Side-chain substitutions in a minibinder against NAD(P)H-quinone oxidoreductase subunit J

A loop tryptophan, flanked by phenylalanine and isoleucine, marks the site considered here on chloroplastic NAD(P)H-quinone oxidoreductase subunit J from Eucalyptus globulus subsp. globulus. Much of the remaining site is helical, and a 94-residue minibinder faces it with its strands. All structures and binding effects described here are computed predictions, not laboratory measurements.

Target sequence: MQGRLSAWLVKHGLVHRSLGFDYQGIETLQIKPEDWHSIAVILYVYGYNYLRSQCAYDVAPGGLLASVYHLTRIEYGVDQPEEVCIKVFAPRRNPRIPSVFWIWKSADFQERESYDMLGICYDTHPRLKRILMPETWIGWPLRKDYIAPNFYEIQDAH

Starting binder sequence: MTLEEVKRRLTAEDREAAASGEPADVELFDDRGRVIHRVMLDKDGRVRLFFERDGDDRMAVSFLYDDKGRVSRQVDVAVDKDENLSERNIYFDN

Co-folded model of the target and the binder:
Amino acid sequence: MQGRLSAWLVKHGLVHRSLGFDYQGIETLQIKPEDWHSIAVILYVYGYNYLRSQCAYDVAPGGLLASVYHLTRIEYGVDQPEEVCIKVFAPRRNPRIPSVFWIWKSADFQERESYDMLGICYDTHPRLKRILMPETWIGWPLRKDYIAPNFYEIQDAH
Amino acid sequence: MTLEEVKRRLTAEDREAAASGEPADVELFDDRGRVIHRVMLDKDGRVRLFFERDGDDRMAVSFLYDDKGRVSRQVDVAVDKDENLSERNIYFDN
């Protein structure tokens, strides 16, 4: 089974991989980091003007990190918006993914949160700094191999 | 588009942001709320990303720049009324 966007991308030779459909019928497409900037421009021009959400997660210990985008295509004269989910995977070591804040401004804080929690560097984001953890914090709290500091020892050091 | 051509297309707002001494992002919208101009600047006022969209047409250009102000990537996109894609995706080896 192939969704409308995936078929259009295949027709135009754009590299991606379908990861199937969710229970609501929304297809997920995997796109490589090196292709994401150009495909993001293409999707925006094609009518995906609305980024509903961006988030990130750790796929598995020792595995990949994922950045996830939910996009909505809204066209004049079309009664039903088209939805797609994009996943961009990056290696755990030196994870870099092109920022899309410059197209979809709603990604600003979400890319910053993904960086803060998982360590994904969103290339060209101008303000990619920690927003939830202190600047001096060591480690990435939402990674599956994260070990929290021993607060008991810190508290009792006095 | 070269860095010099981008500089000629900068708005007064872009130039003010470039002089700020901090990373900046300048954006302009058409009357339907669509981004038609985007310039991202580093703290030294150098353009790192330039994006423009051509009015109501489904056409856009994007340029990425390295830290020396040289174009590192160019993306041109057009989608016609029959949904045919025309694109260039150029990587510059600097």
């Amino acid at each position: 089974m192939q969704g409308r966007l995936s078929a259009w991308l295949v027709k135009h030779g754009l590299v991606h991989r379908s990861l199937g459909f969710d229970y609501q019928g929304i297809e997920t497409l995997q796109i490589k980091p090196e292709d994401w900037h150009s495909i993001a421009v293409i999707l925006y021009v094609y009518g995906y003007n609305y980024l509903r959400s961006q988030c990130a997660y750790d796929v598995a210990p020792g595995g990949l990190l994922a950045s996830v985008y939910h996009l909505t295509r809204i066209e004049y004269g079309v009664d039903q918006p088209e939805e797609v989910c994009i996943k961009v995977f990056a290696p755990r070591r030196n994870p870099r993914i092109p920022s899309v804040f410059w197209i979809w401004k709603s990604a600003d804080f979400q890319e910053r949160e993904s960086y803060d929690m998982l360590g994904i560097c969103y290339d060209t984001h101008p303000r990619l700094k920690r927003i939830l953890m202190p600047e001096t914090w060591i480690g990435w709290p939402l990674r599956k191999d994260y070990i929290a500091p021993n607060f008991y020892e810190i508290q009792d050091a006095h | 588009m070269t860095l010099e051509e981008v500089k000629r297309r900068l708005t007064a707002e872009d130039r003010e942001a470039a002089a700020s001494g901090e990373p900046a992002d300048v954006e302009l919208f058409d009357d339907r709320g669509r981004v038609i101009h985007r310039v991202m600047l580093d703290k030294d006022g150098r353009v790192r990303l330039f994006f423009e969209r051509d009015g109501d047409d489904r056409m856009a250009v994007s340029f990425l720049y390295d830290d020396k102000g040289r174009v590192s990537r160019q993306v041109d996109v057009a989608v016609d009324k029959d949904e045919n894609l025309s694109e260039r995706n150029i990587y510059f080896d600097n």

Initially, binder strands 2 and 3 meet that tryptophan, target W102. Strand 5 crosses target V41, I42 and V45, and strand 6 reaches target W8, H12 and Y46. Each mutant is made from and compared with the baseline, the best design so far. Substitutions always belong to the binder.

The first mutant combines R53Y, R73M, V77S and L85F. Beforehand, binder R53 touches target Y44, binder R73 hydrogen-bonds to target S38, and binder V77 and L85 both lie against target I42. The set is likely to be highly detrimental to binding. No reliable complex emerges, perhaps partly because serine puts a hydroxyl against a nonpolar patch.

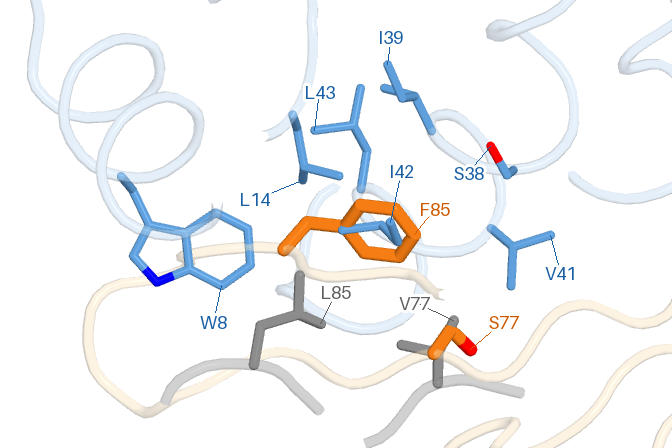
L85F and V77S on the earlier pose, with old side chains gray, new ones orange and target W8, L14, S38, I39, V41, I42 and L43 blue. These views use one predicted model apiece and draw its polar contacts as dashes; a bond that most other predictions lack is treated as absent in the text.

R38F, L49I, R58N and L85W replace two contacts with target W102, a salt bridge to target E75 and a leucine against target W8, H12, L14 and I42. The binder is then predicted to hold on far more loosely. Its W85 reaches target V45 and Y46 but leaves L14, the salt bridge disappears, and binder M40, V77 and V79 lose some packing. The large indole may prop the surfaces apart.

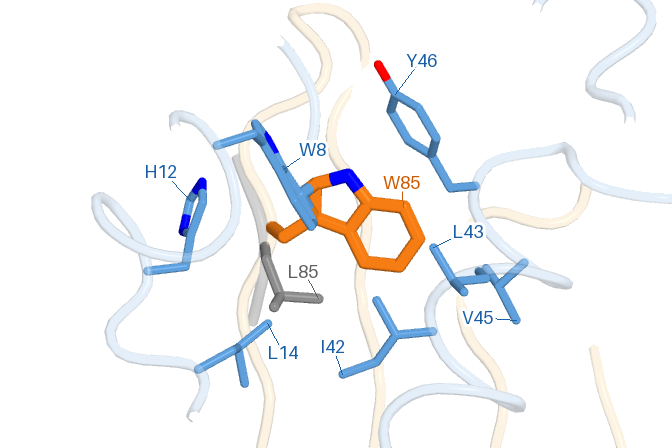
L85W beside target W8, H12, L14, I42, L43, V45 and Y46.

R53W and E83W replace an arginine against target Y44 and a glutamate that pairs with target R4 and R73 and hydrogen-bonds to Y46. The result is likely no change in binding, and the baseline stays. Binder W53 still meets target Y44, while binder W83 keeps the backbone bond to target W8 and the packing against Y46. Added nonpolar contact, including binder F51 against target I103, may offset the lost salt bridges.

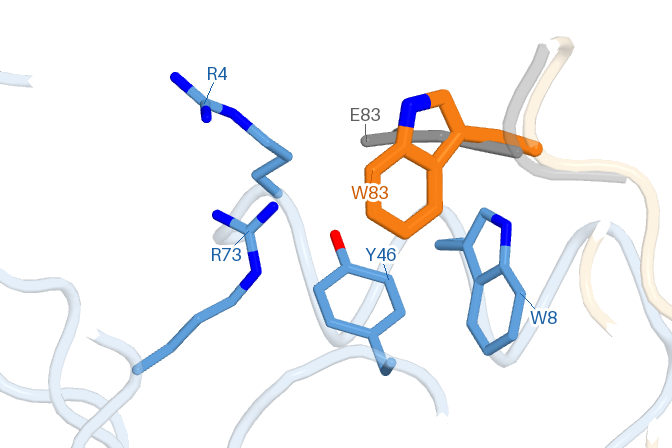
E83W beside target R4, W8, Y46 and R73.

In the mutant R38M, A60K, V75L and N84D, the outgoing arginine bonds to the backbone of target W102 and the valine rests on target S38 and V41. The alanine grazes target V41 and V45, and the asparagine target K11 and H12. These substitutions make predicted binding much weaker. The binder cannot be placed with confidence, and a lysine charge beside the target's valines is one possible cause.

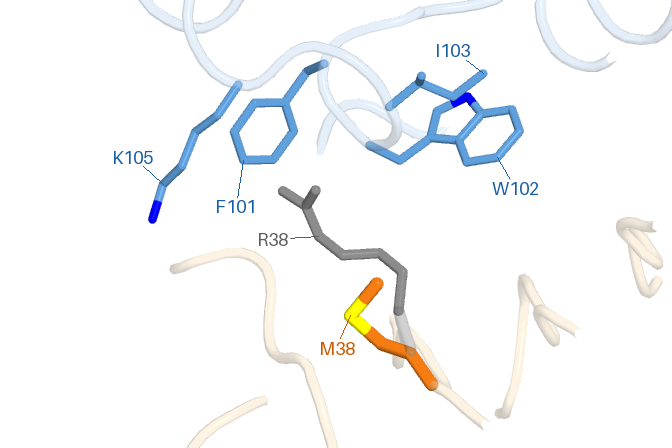
R38M on the earlier pose, with target F101, W102, I103 and K105.

R38V and D67E change the same arginine at target W102 and a loop aspartate with no lasting target contact. The outcome is a predicted gain in binding, and this mutant becomes the baseline. Valine lies against target W102 without the hydrogen bond, and binder E67 stays free. Binder R34 now meets target N49, and binder V35 meets target Y44 and I103. Valine's preference for strands may help, although neither substitution is tested alone.

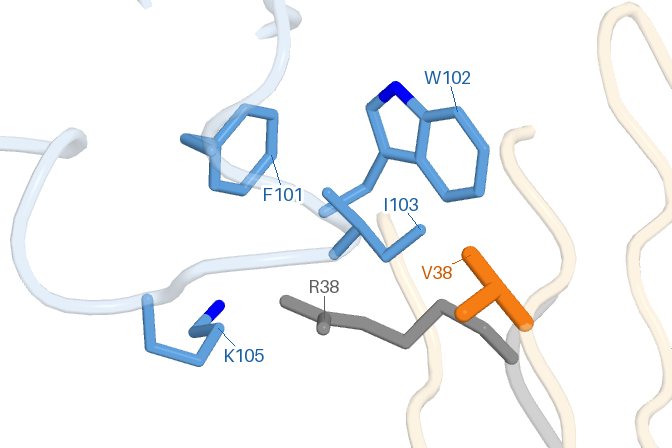
R38V beside target F101, W102, I103 and K105.

R53M, L64F, R73M and L85E alter, respectively, a glancing contact with target Y44, packing against target H37, hydrogen bonds to target E34 and S38, and the leucine beside target W8. Applied to the baseline, they strongly disfavor modelled binding. No dependable pose results. Burying a carboxylate near target W8 and I42 would plausibly be costly.

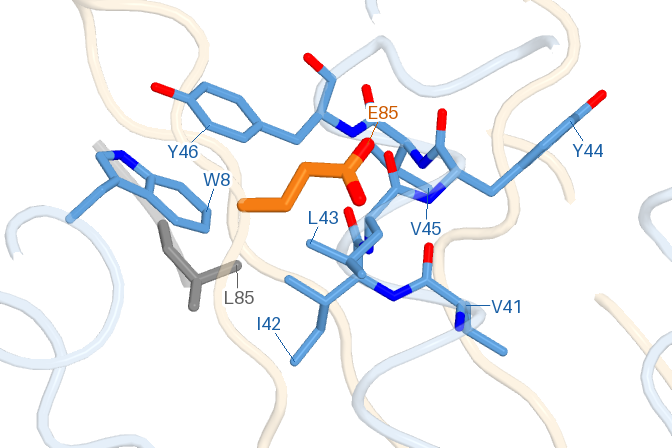
L85E on the earlier pose, with target W8, V41, I42, L43, Y44, V45 and Y46.

R53W and Y91K replace residues that only brush target Y44 and E34. The pair is likely detrimental to binding. Tryptophan settles against target Y44 and lysine finds no steady partner. Despite new contacts elsewhere, binder V77 loses target V41 and V45, which may account for the decline.

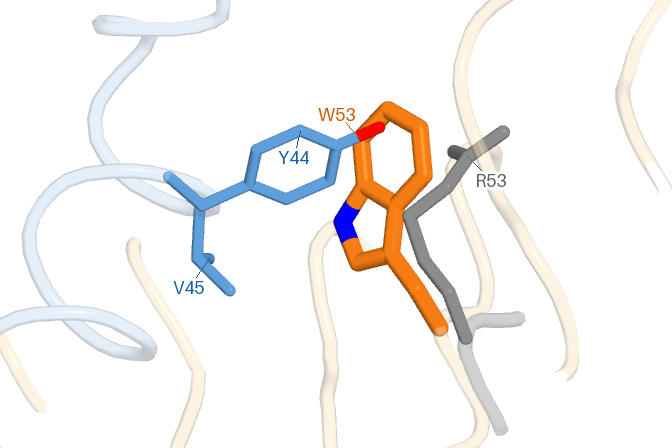
R53W beside target Y44 and V45.

D25L and V77M change an aspartate that forms salt bridges with target K105 and R127 and the valine covering target V41, I42 and V45. Afterwards the binder is expected to grip far less tightly. It adopts a different pose, with leucine at target W8, H12 and L14 and methionine at target H37. Losing the charge pairs and lengthening a central side chain may both undermine the earlier fit.

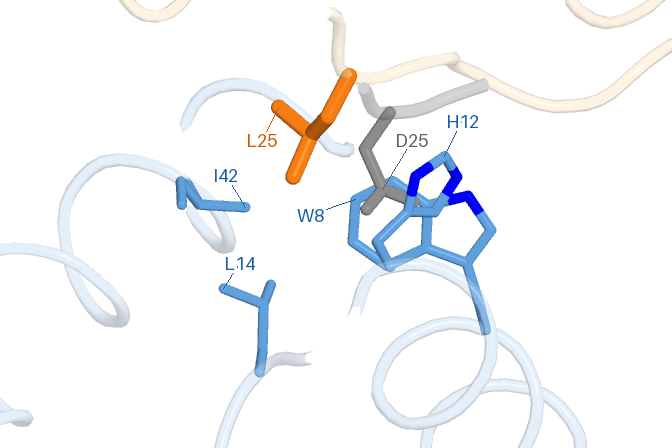
D25L with the old binder laid onto the new pose, near target W8, H12, L14 and I42.

A60L and L85D act on the alanine skimming target V41 and V45 and the leucine among target W8, H12, L14 and I42. In short, binding is likely much worse. No arrangement is predicted reliably, so crowding at binder position 60 and a buried charge at 85 remain conjectures.

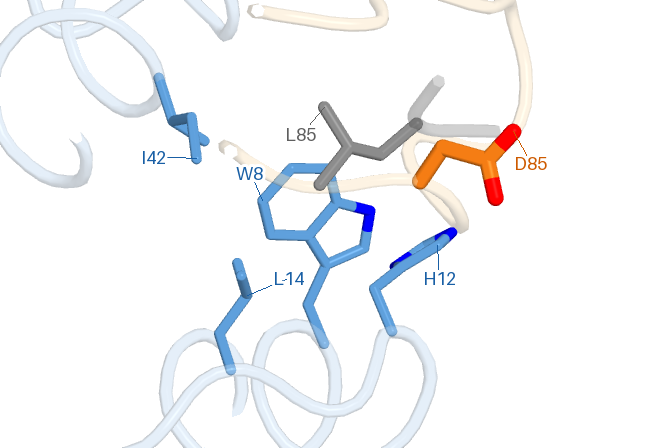
L85D on the earlier pose, with target W8, H12, L14 and I42.

L64F and L85H put rings in place of the leucines against target H37 and W8. They make computed binding far weaker. The pose is too uncertain to assign contacts, but rigid rings may fit poorly where leucine is accommodated.

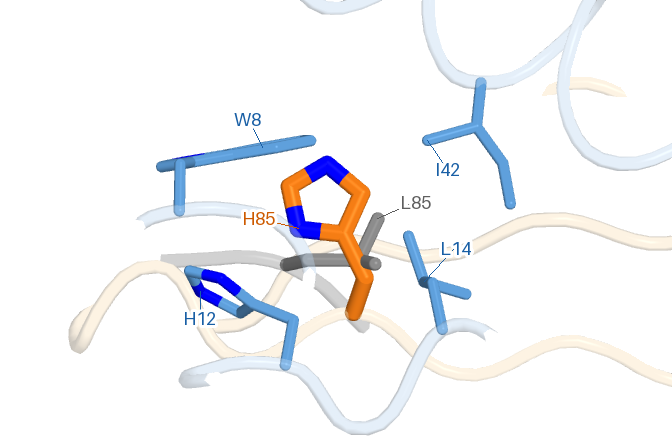
L85H beside target W8, H12, L14 and I42.

E27H, F51V, R73A and E83F replace a salt-bridge partner of target K105, a ring against target Y44, W102 and I103, a hydrogen-bond donor to target E34 and S38, and the glutamate at target Y46 and R73. The outcome is a large predicted loss of binding. No convincing complex forms, possibly because interactions across the whole site go at once.

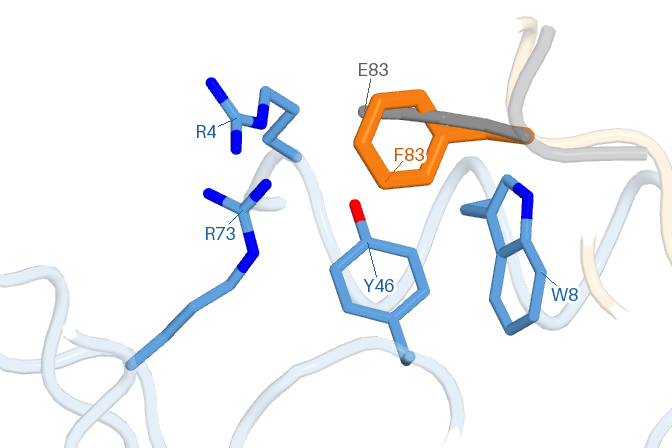
E83F beside target R4, W8, Y46 and R73.

L85F and E87Q change the leucine at target W8, H12, L14 and I42 and a glutamate lightly touching the latter two. Together they strongly disfavor predicted binding. Both new residues keep the same neighbors, and only the contact of binder R34 with target N49 is lost. The contacts do not explain so large a drop.

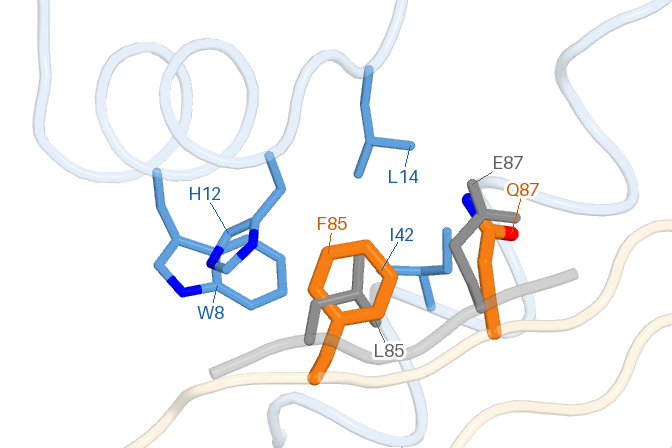
L85F and E87Q beside target W8, H12, L14 and I42.

V38R, V75L, L85T and Y91A replace the valines on target W102 and S38, the leucine beside target W8 and a tyrosine grazing target E34. The combination is likely beneficial for binding and becomes the baseline. In a shifted pose, the restored arginine hydrogen-bonds to target Y44 and the I103 backbone. The new leucine spans target S38 and V41, threonine touches target W8 and H12 and bonds to H12 through its own backbone, and alanine makes no steady contact.

Binder P23 and D42 also gain target W102, while binder D25 and E27 give up their salt bridges. Smaller side chains on strand 6 may let the binder reseat itself, though no single substitution can be credited.

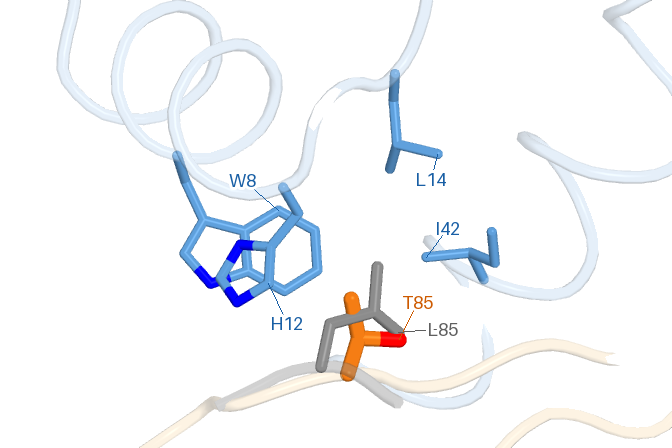
L85T beside target W8, H12, L14 and I42.

R38M and A60I exchange the arginine bonded to target Y44 and I103 and the alanine near target V41 and V45. The binder is now predicted to hold on much more loosely. It docks differently, with methionine at target W8 and H12 and isoleucine lacking a steady partner. Lost hydrogen bonds, added bulk at binder position 60 or both could be responsible.

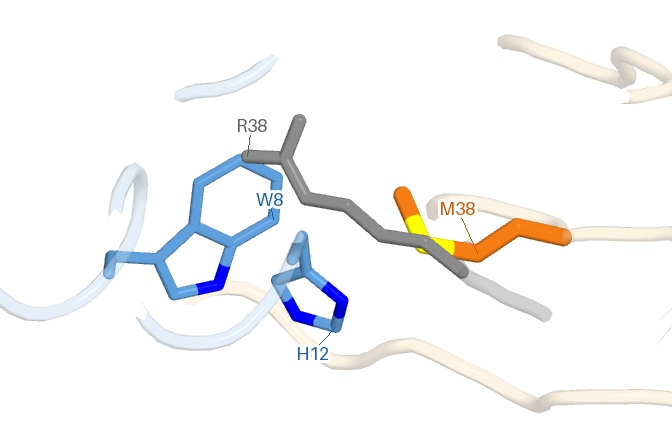
R38M with the old binder laid onto the new pose, near target W8 and H12.

R38E, D42H, L75F and E83G affect that same arginine, an aspartate against target W102, the leucine on target S38 and V41, and the glutamate paired with target R4 and R73. The likely result is far worse binding. The binder has no well-defined placement, perhaps because polar anchors on two separate strands vanish together.

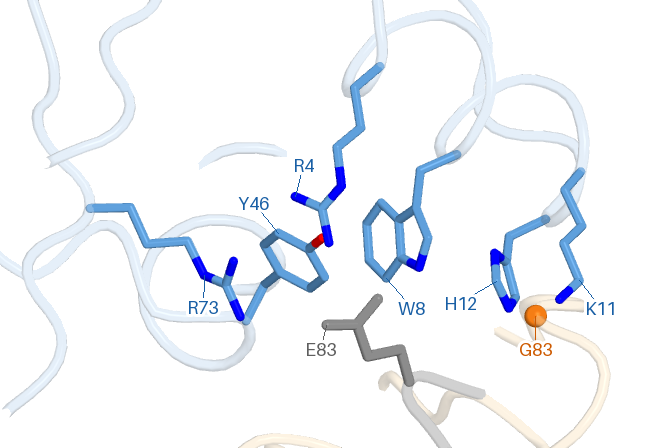
E83G on the earlier pose, with target R4, W8, K11, H12, Y46 and R73.

M40I, L41F, L75Y and N84D replace the methionine on target F101 and W102, a leucine brushing W102, the leucine on target S38 and V41, and an asparagine near target K11 and H12. They make modelled binding much weaker. Without a trustworthy pose the cause is unclear, although tyrosine may be too large to lie against the target helix.

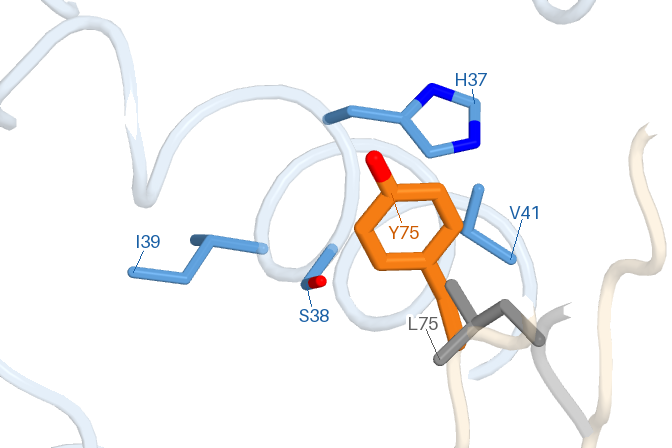
L75Y on the earlier pose, with target H37, S38, I39 and V41.

R32A, L41F, L75H and E83T change an arginine against target Y76, the same two leucines and the glutamate bonded to target R4, W8, H12, Y46 and R73. The outcome is a large loss of computed binding. Histidine meets target S38 and I42, alanine and threonine scarcely reach the target, and binder V77 loses target V41. Uncovering that valine and dismantling the glutamate's network probably both contribute.

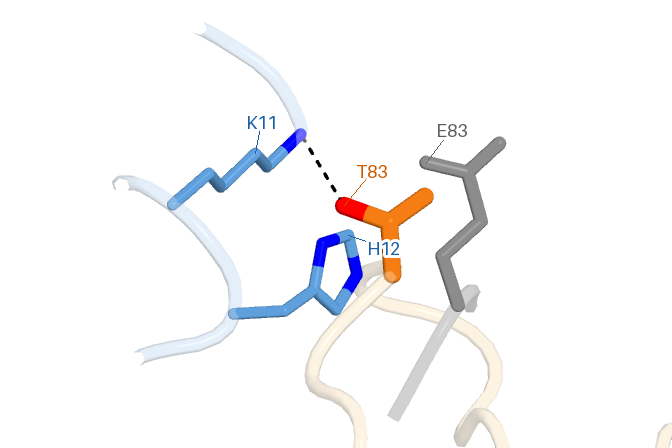
E83T with the old binder laid onto the new pose, near target K11 and H12.

The best design overall is the V38R, V75L, L85T and Y91A mutant. Because position 38 reverts, it differs from the start by D67E, V75L, L85T and Y91A. It is predicted to bind far better than the starting design, with a confidently modelled interface.

Final binder sequence: MTLEEVKRRLTAEDREAAASGEPADVELFDDRGRVIHRVMLDKDGRVRLFFERDGDDRMAVSFLYDEKGRVSRQLDVAVDKDENTSERNIAFDN

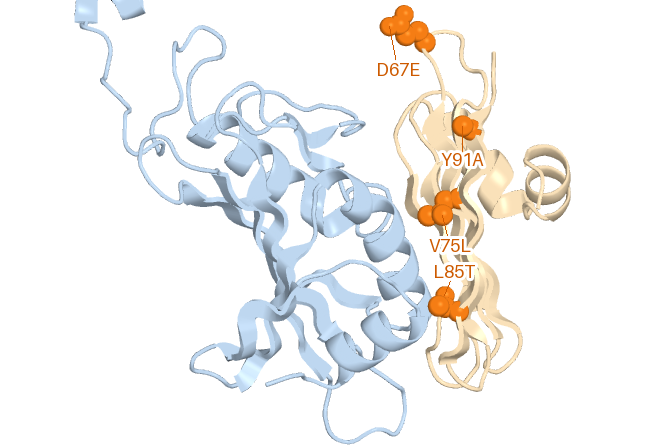
The final complex, with the target pale blue, the binder pale orange and side chains that differ from the start as orange spheres.

The predictions favor a binder with moderately sized aliphatic side chains, here L75, V77 and V79, along the target helix from S38 to Y46, and with nonpolar L49 and F51 against target Y44. Binder P23 and M40 supply a nonpolar cover for target F101 and W102. Around this core, binder R38 hydrogen-bonds to target Y44 and I103, binder E83 pairs with target R4 and R73, and compact binder T85 fits against target W8 and H12. Earlier designs suggest some latitude, accommodating valine at binder position 38, leucine at 85 and, alongside R53W, tryptophan at 83.

The predictions disfavor mutants with rings or acidic residues at binder position 85, rings at 75, larger residues in place of A60, and serine or methionine in place of V77. Every mutant carries several substitutions, so these preferences are inferred from combinations. Taken together, they favor close nonpolar packing without extra bulk, bordered by hydrogen bonds and salt bridges.